# Mutating a nanobody against a Blautia helix-turn-helix protein

The nanobody covers a mostly helical surface, crossed by a short loop, on a helix-turn-helix domain-containing protein from Blautia. Nothing here is measured in a lab: every structure and every effect on binding comes from computation.

Target sequence, possibly one domain of the protein: VYKRQTFHRNFNQYLNDARLNYACHRLENTSDSITNICLDSGFESQRTFNRVFKERYKISPSDYRSTCLKDMLS

Starting nanobody: QVQLVESVGGLVQPGDSLRLSCAASGPHLFRYILAWFRQVPGKEREFVSHIYVSGYAEYADSVEGRFTISRDSAKRTVYLQMNTLAPEDTAAYYCAAALPSDGSLTDAEDYESWGQGTLVTVSS

Co-folded model of the target and the binder:
């Protein structure tokens, strides 16, 4: 863990954290399309969004939304 | 703000099984990774297992094949089924919770919420 590499990783992690937190909020609280949420979250492609989201949460954005709704109703 | 309460542990013989549970509560619990750690006096807390809301789970090498983590979202509970217990599994077991991150989430410092722990003793 070197100082320079840690700084670059933390900054990129921070950016993706913010993007993904925003996306999660939209997925939880709206019925907006996955495509619109992807773009509004700052991702330039849905492929990148789906990959980054699944890497972080181990679930697709659409399944995440379904899980959130199921938890709210239970 | 997530609160965690482990079940009572126990004293068992080598080869026995034991199931721990952890009741979780708090806002947005479904977002959290739920985990088990264990600690032997004089050592740091050691990762045992964690599970995402999707059911995706990972295990420490020392317990893989013997321990199984599961979660029940409706009951807001995470379980650790411990089979084929050995004296080296003797430890205080802790339930923990964290939001997902880019990290592996296998270090205790990655977790923000903790239960008070429960003792599991496997006689020697």
């Amino acid at each position: 863990v070197y100082k320079r590499q840690t700084f670059h990783r933390n900054f990129n992690q921070y950016l993706n954290d913010a993007r993904l937190n925003y996306a999660c909020h939209r997925l939880e609280n709206t019925s907006d399309s996955i495509t619109n949420i992807c773009l509004d979250s700052g991702f330039e492609s849905q492929r990148t969004f789906n990959r980054v989201f699944k890497e972080r949460y181990k679930i697709s954005p659409s399944d995440y939304r379904s899980t959130c709704l199921k938890d709210m109703l239970s | 703000q997530v609160q965690l309460v482990e079940s009572v542990g126990g004293l068992v013989q080598p080869g026995d099984s034991l199931r721990l549970s952890c009741a979780a509560s708090g806002p947005h619990l479904f977002r959290y990774i739920l985990a088990w750690f264990r600690q032997v006096p004089g050592k740091e807390r050691e990762f045992v297992s964690h599970i995402y809301v999707s059911g995706y789970a990972e295990y420490a090498d020392s317990v893989e094949g013997r321990f199984t983590i599961s979660r029940d979202s409706a009951k807001r509970t995470v379980y650790l089924q411990m089979n084929t217990l050995a004296p080296e599994d003797t430890a205080a077991y802790y339930c923990a919770a964290a939001l997902p991150s880019d990290g592996s989430l296998t270090d205790a410092e990655d977790y923000e919420s903790w239960g008070q722990g429960t003792l599991v003793t496997v006689s020697s």

Numbering is sequential along each chain and follows no antibody scheme. Each mutant is built on and compared with the parent, the best design so far.

## F30L

Binder F30, in CDR1, lies against target E28, Y64, C68 and D71. Relative to the parent, F30L improves predicted binding and is carried forward. Leucine keeps C68 and D71 and trades E28 and Y64 for T67, while binder R31 gains contact with target C24. The smaller side chain may let CDR1 settle more comfortably.

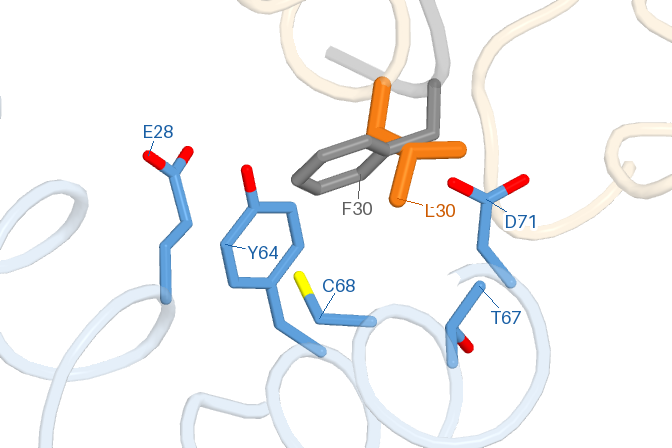
F30L with target E28, Y64, T67, C68 and D71; close-ups show the old side chain in gray, the new in orange and target residues in blue. Each close-up shows one of several predicted models, with close polar atoms joined by dashes; the text counts only contacts that most of the models share.

## Y52H

In CDR2, binder Y52 rests on target Y57 and K58. With Y52H, modelled binding worsens, and the parent stays. The mutant has no reliable placement on the target. Histidine's smaller, more polar ring probably covers the target tyrosine and the lysine's carbon chain less well.

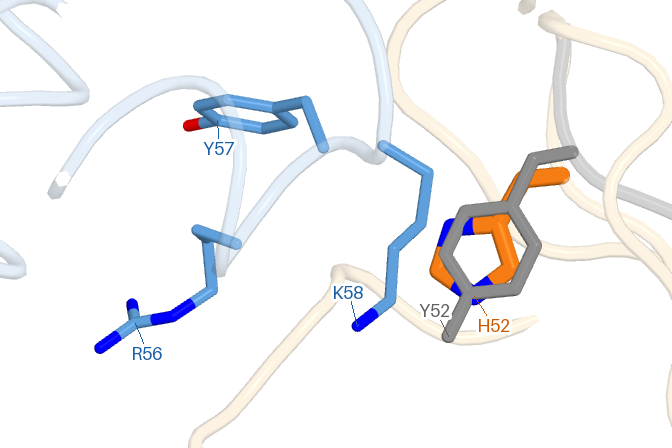
Y52H beside target R56, Y57 and K58.

## L30Q and Y52N

Binder L30 touches target T67, C68 and D71, and binder Y52 touches target Y57 and K58. Adding these two amides should make binding much weaker, so neither is kept. The binding geometry becomes uncertain. Both mutations remove nonpolar surface, but this mutant cannot separate their effects.

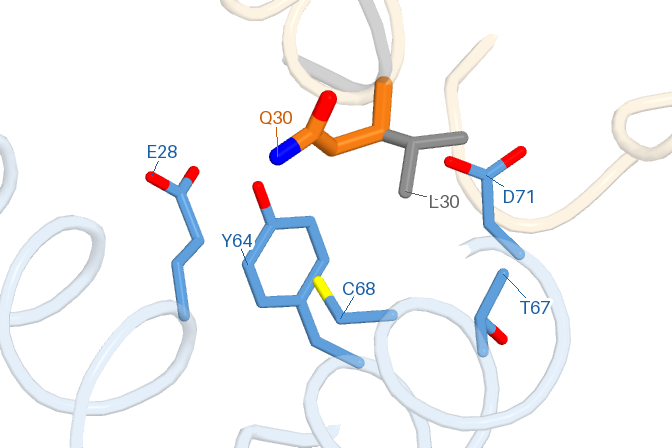
L30Q near target E28, Y64, T67, C68 and D71, with the mutant laid onto the parent's pose.

## R31I and S54F

Binder R31, in CDR1, touches target C24 and forms a salt bridge with target E28. Binder S54, in CDR2, hydrogen-bonds to the backbone of target K58 and touches I59. Predicted affinity for the double mutant falls sharply, and it is discarded. Its contacts cannot be read reliably, but isoleucine has no charge and phenylalanine no hydroxyl, so either lost interaction could matter.

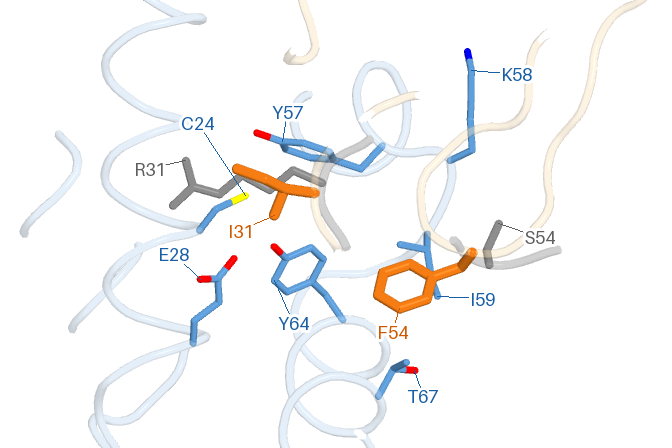
S54F and R31I among target C24, E28, Y57, K58, I59, Y64 and T67.

## R31K

Lysine keeps the positive charge with which binder R31 meets target E28, beside C24. For modelled binding, R31K is very harmful and is dropped. No dependable complex emerges. Charge alone seems insufficient: arginine's longer reach and flat, hydrogen-bonding guanidinium may be needed to span both target residues.

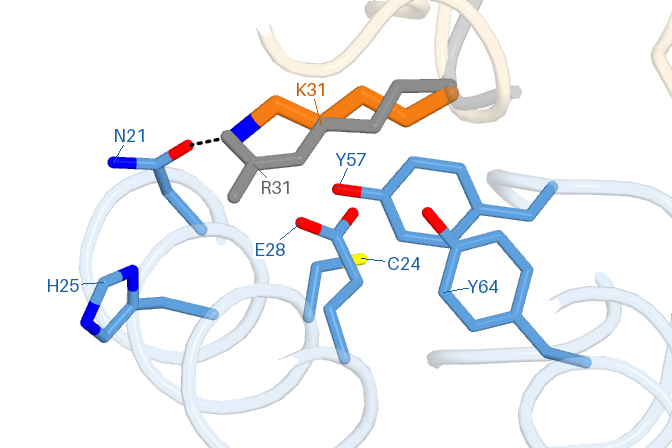
R31K with target N21, C24, H25, E28, Y57 and Y64.

## R31M and Y56E

This pair replaces binder R31, the partner of target C24 and E28, and binder Y56, which lies along target K58 from CDR2. It greatly reduces predicted binding, leaving the parent in place. The mutant's position is unresolved. Methionine cannot form the salt bridge, and glutamate gives up ring packing, though it could attract lysine. Their separate effects are unknown.

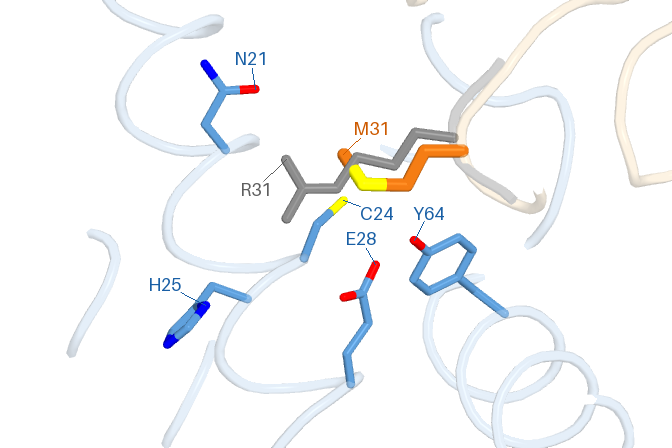
R31M near target N21, C24, H25, E28 and Y64.

## H28R and P100Q

Binder H28, in CDR1, only grazes target E28, while binder P100, in CDR3, sits against target R56 and Y57. With both mutations, computed binding worsens greatly, and neither is retained. There are no trustworthy contacts to inspect. Losing proline could loosen CDR3, but the added arginine may also be responsible.

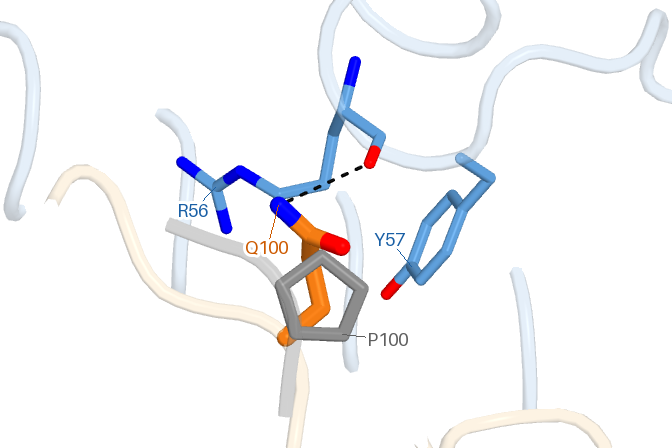
P100Q beside target R56 and Y57.

## L30D

Aspartate replaces the binder leucine lying against target T67, C68 and D71. L30D should make binding far weaker and is set aside. Although the arrangement is uncertain, a likely cause is the negative charge placed near target D71 and E28, together with lost nonpolar contact.

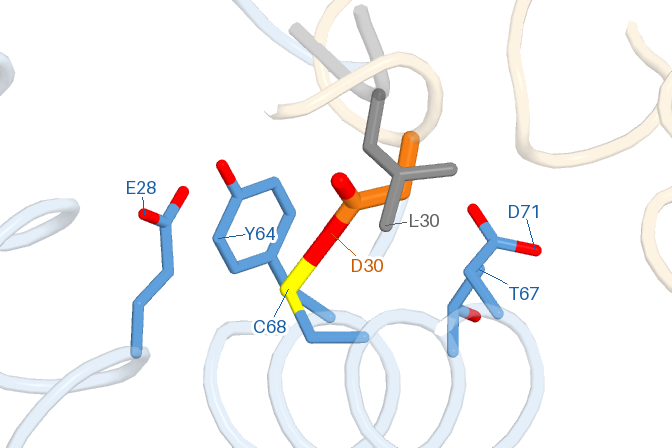
L30D with target E28, Y64, T67, C68 and D71.

## V53I

In the parent, binder V53 of CDR2 contacts target I59 and Y64. Predicted affinity for V53I stays about the same, so valine remains. Isoleucine touches target T67 instead, apparently exchanging one modest packing arrangement for another.

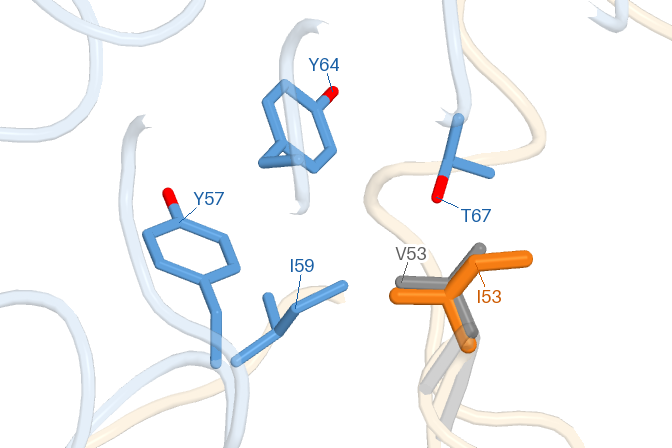
V53I among target Y57, I59, Y64 and T67.

## L30E and R31Y

These CDR1 neighbors contact target T67, C68 and D71 through binder L30, and target C24 and E28 through binder R31. The pair is strongly detrimental to modelled binding and goes no further. No convincing pose results. Adding a negative charge and removing a positive one probably suits this acidic patch poorly, although neither mutation is tested alone.

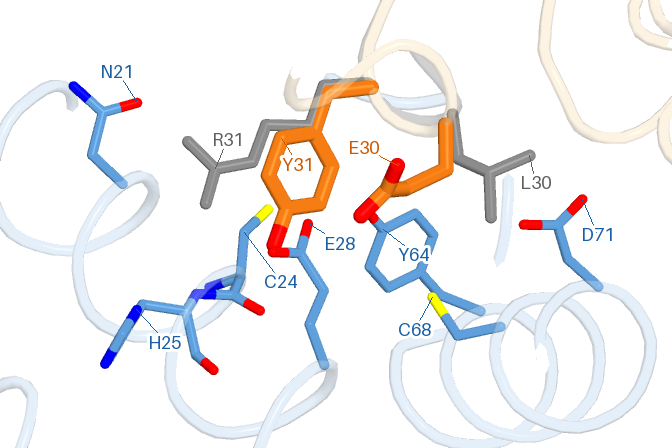
R31Y and L30E with target N21, C24, H25, E28, Y64, C68 and D71, the mutant laid onto the parent's pose.

## Y52N

Asparagine now replaces binder Y52 on its own, removing the ring that meets target Y57 and K58. Y52N greatly reduces predicted binding, and tyrosine stays. The complex is poorly defined. Histidine costs less here, which suggests that a broad ring matters. The result also means the earlier loss with L30Q and Y52N says little about glutamine.

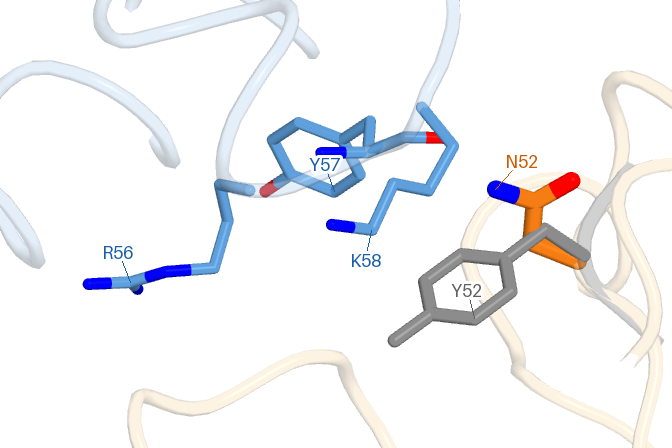
Y52N near target R56, Y57 and K58, with the mutant laid onto the parent's pose.

## S101I and D110Y

Both positions are in CDR3: binder S101 just brushes target R56, and binder D110 has no consistent target contact. With the two mutations, computed binding improves, and this mutant becomes the parent. I101 still only brushes target R56, and Y110 finds no steady partner, so contacts do not explain the gain. An effect on loop shape is possible, but neither mutation can be credited alone.

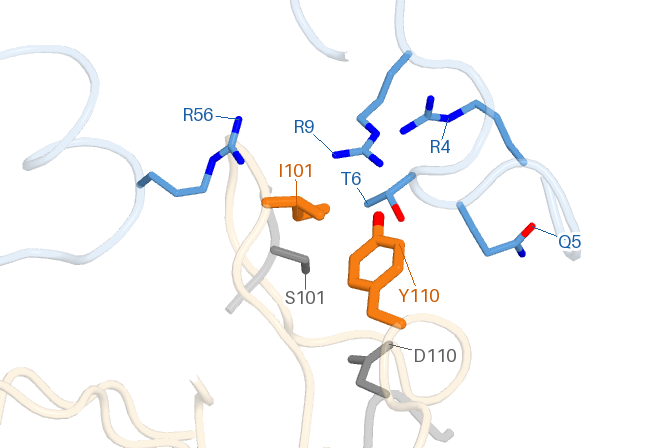
S101I and D110Y with target R4, Q5, T6, R9 and R56.

## Y52E and D102F

Binder Y52 lies on target Y57 and K58, and binder D102, in CDR3, forms a salt bridge with target R56. Adding Y52E and D102F should weaken binding greatly, so the parent is unchanged. The mutant cannot be placed with confidence. Losing the tyrosine ring could be enough, leaving the salt bridge's own value unsettled.

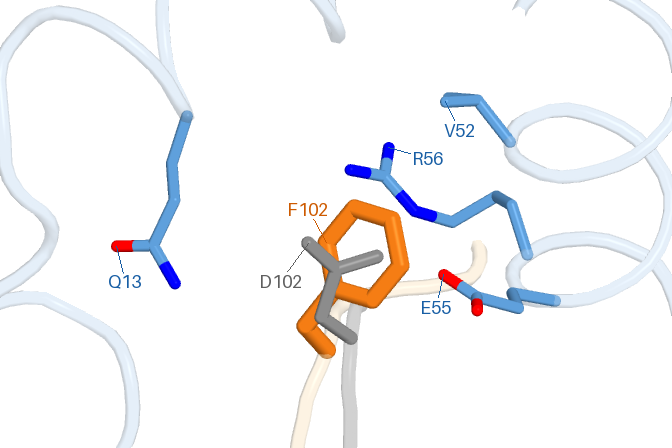
D102F near target Q13, V52, E55 and R56, with the mutant laid onto the parent's pose.

## L30V

Valine shortens binder L30, which touches target T67, C68 and D71. Predicted affinity goes down, and leucine is retained. V30 contacts target Y64 and C68 but loses T67 and D71. Binder H28 gains a hydrogen bond to target E28, apparently too little to offset the shorter reach.

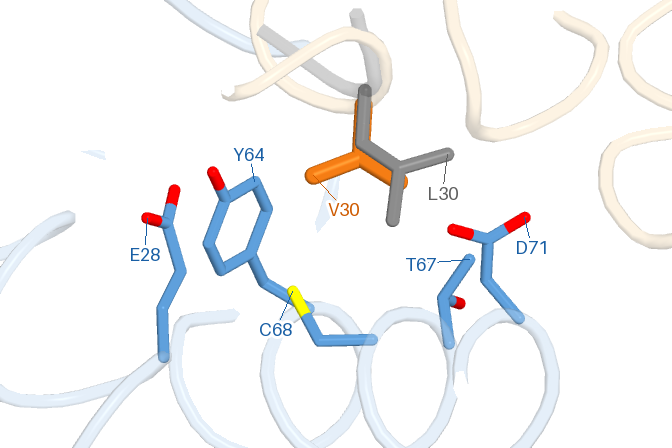
L30V with target E28, Y64, T67, C68 and D71.

## L30H

Histidine puts a polar ring where binder L30 meets target T67, C68 and D71. For modelled binding, L30H is highly beneficial, and the mutant becomes the parent. H30 lies against target Y64, C68 and D71 and hydrogen-bonds to D71. In the binder framework, S73 and the backbone of A74 also gain hydrogen bonds to that aspartate, while R76 loses its salt bridge to it. Binder V53 loses contact with target I59.

Histidine probably succeeds by combining packing with hydrogen-bond donation. The side chains of phenylalanine, leucine and valine cannot donate, and an acidic one would repel target D71.

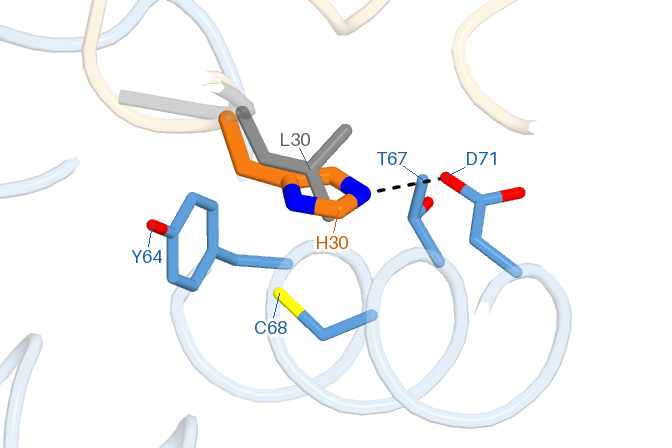
L30H with target Y64, T67, C68 and D71.

## Y52V and I101V

Binder Y52 covers target Y57 and K58, while binder I101 makes only glancing contact with target R56. The two valines sharply reduce predicted binding and are not kept. The pose is again uncertain. Losing the tyrosine is the likelier cause, given the single mutants at that position, but I101V is not tested separately.

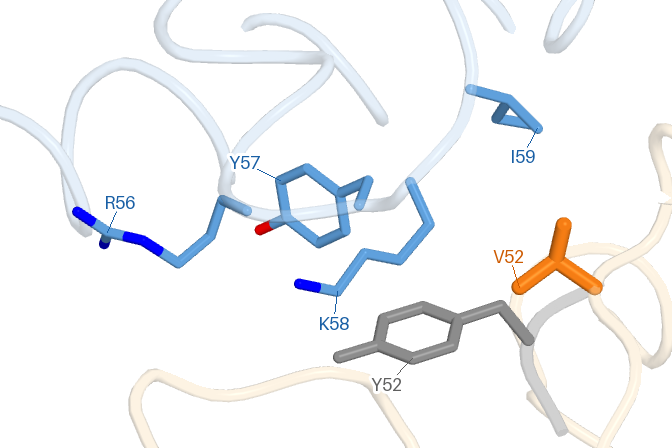
Y52V beside target R56, Y57, K58 and I59.

## The final design

The best design differs from the start by F30H (reached through leucine), S101I and D110Y. It is predicted to bind far better than the starting nanobody, with a confidently modelled interface.

Final sequence: QVQLVESVGGLVQPGDSLRLSCAASGPHLHRYILAWFRQVPGKEREFVSHIYVSGYAEYADSVEGRFTISRDSAKRTVYLQMNTLAPEDTAAYYCAAALPIDGSLTDAEYYESWGQGTLVTVSS

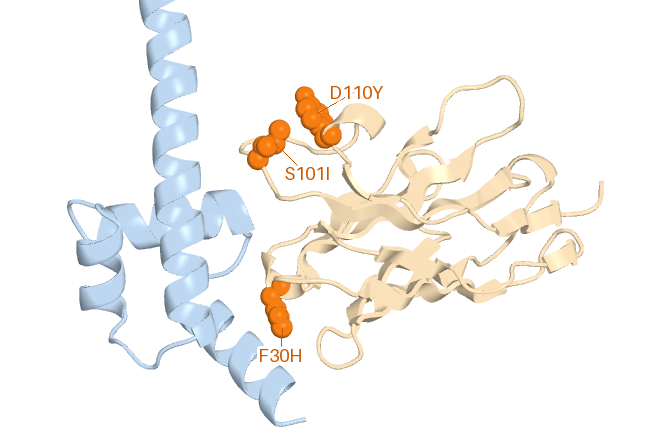
The whole final complex, with the target pale blue, the binder pale orange and side chains that differ from the start as orange spheres.

## What the target wants from a binder

The predictions favor histidine at binder position 30, packing against target Y64 and C68 and hydrogen-bonding to D71, supported by binder S73 and A74. They favor arginine at binder 31 for target C24 and E28, and tyrosine at binder 52 for target Y57 and K58.

Binder S54 bonds to the backbone of target K58, binder Y56 lies along that lysine, binder P100 rests on target R56 and Y57, and binder D102 pairs with target R56. These are sensible to keep, though each is changed only alongside another mutation. Binder 53 accepts valine or isoleucine, and binder I101 and Y110 are favored as a pair.

The predictions argue against an acidic or short side chain at binder 30, replacing binder R31 even with lysine, and shrinking or removing the ring at binder 52.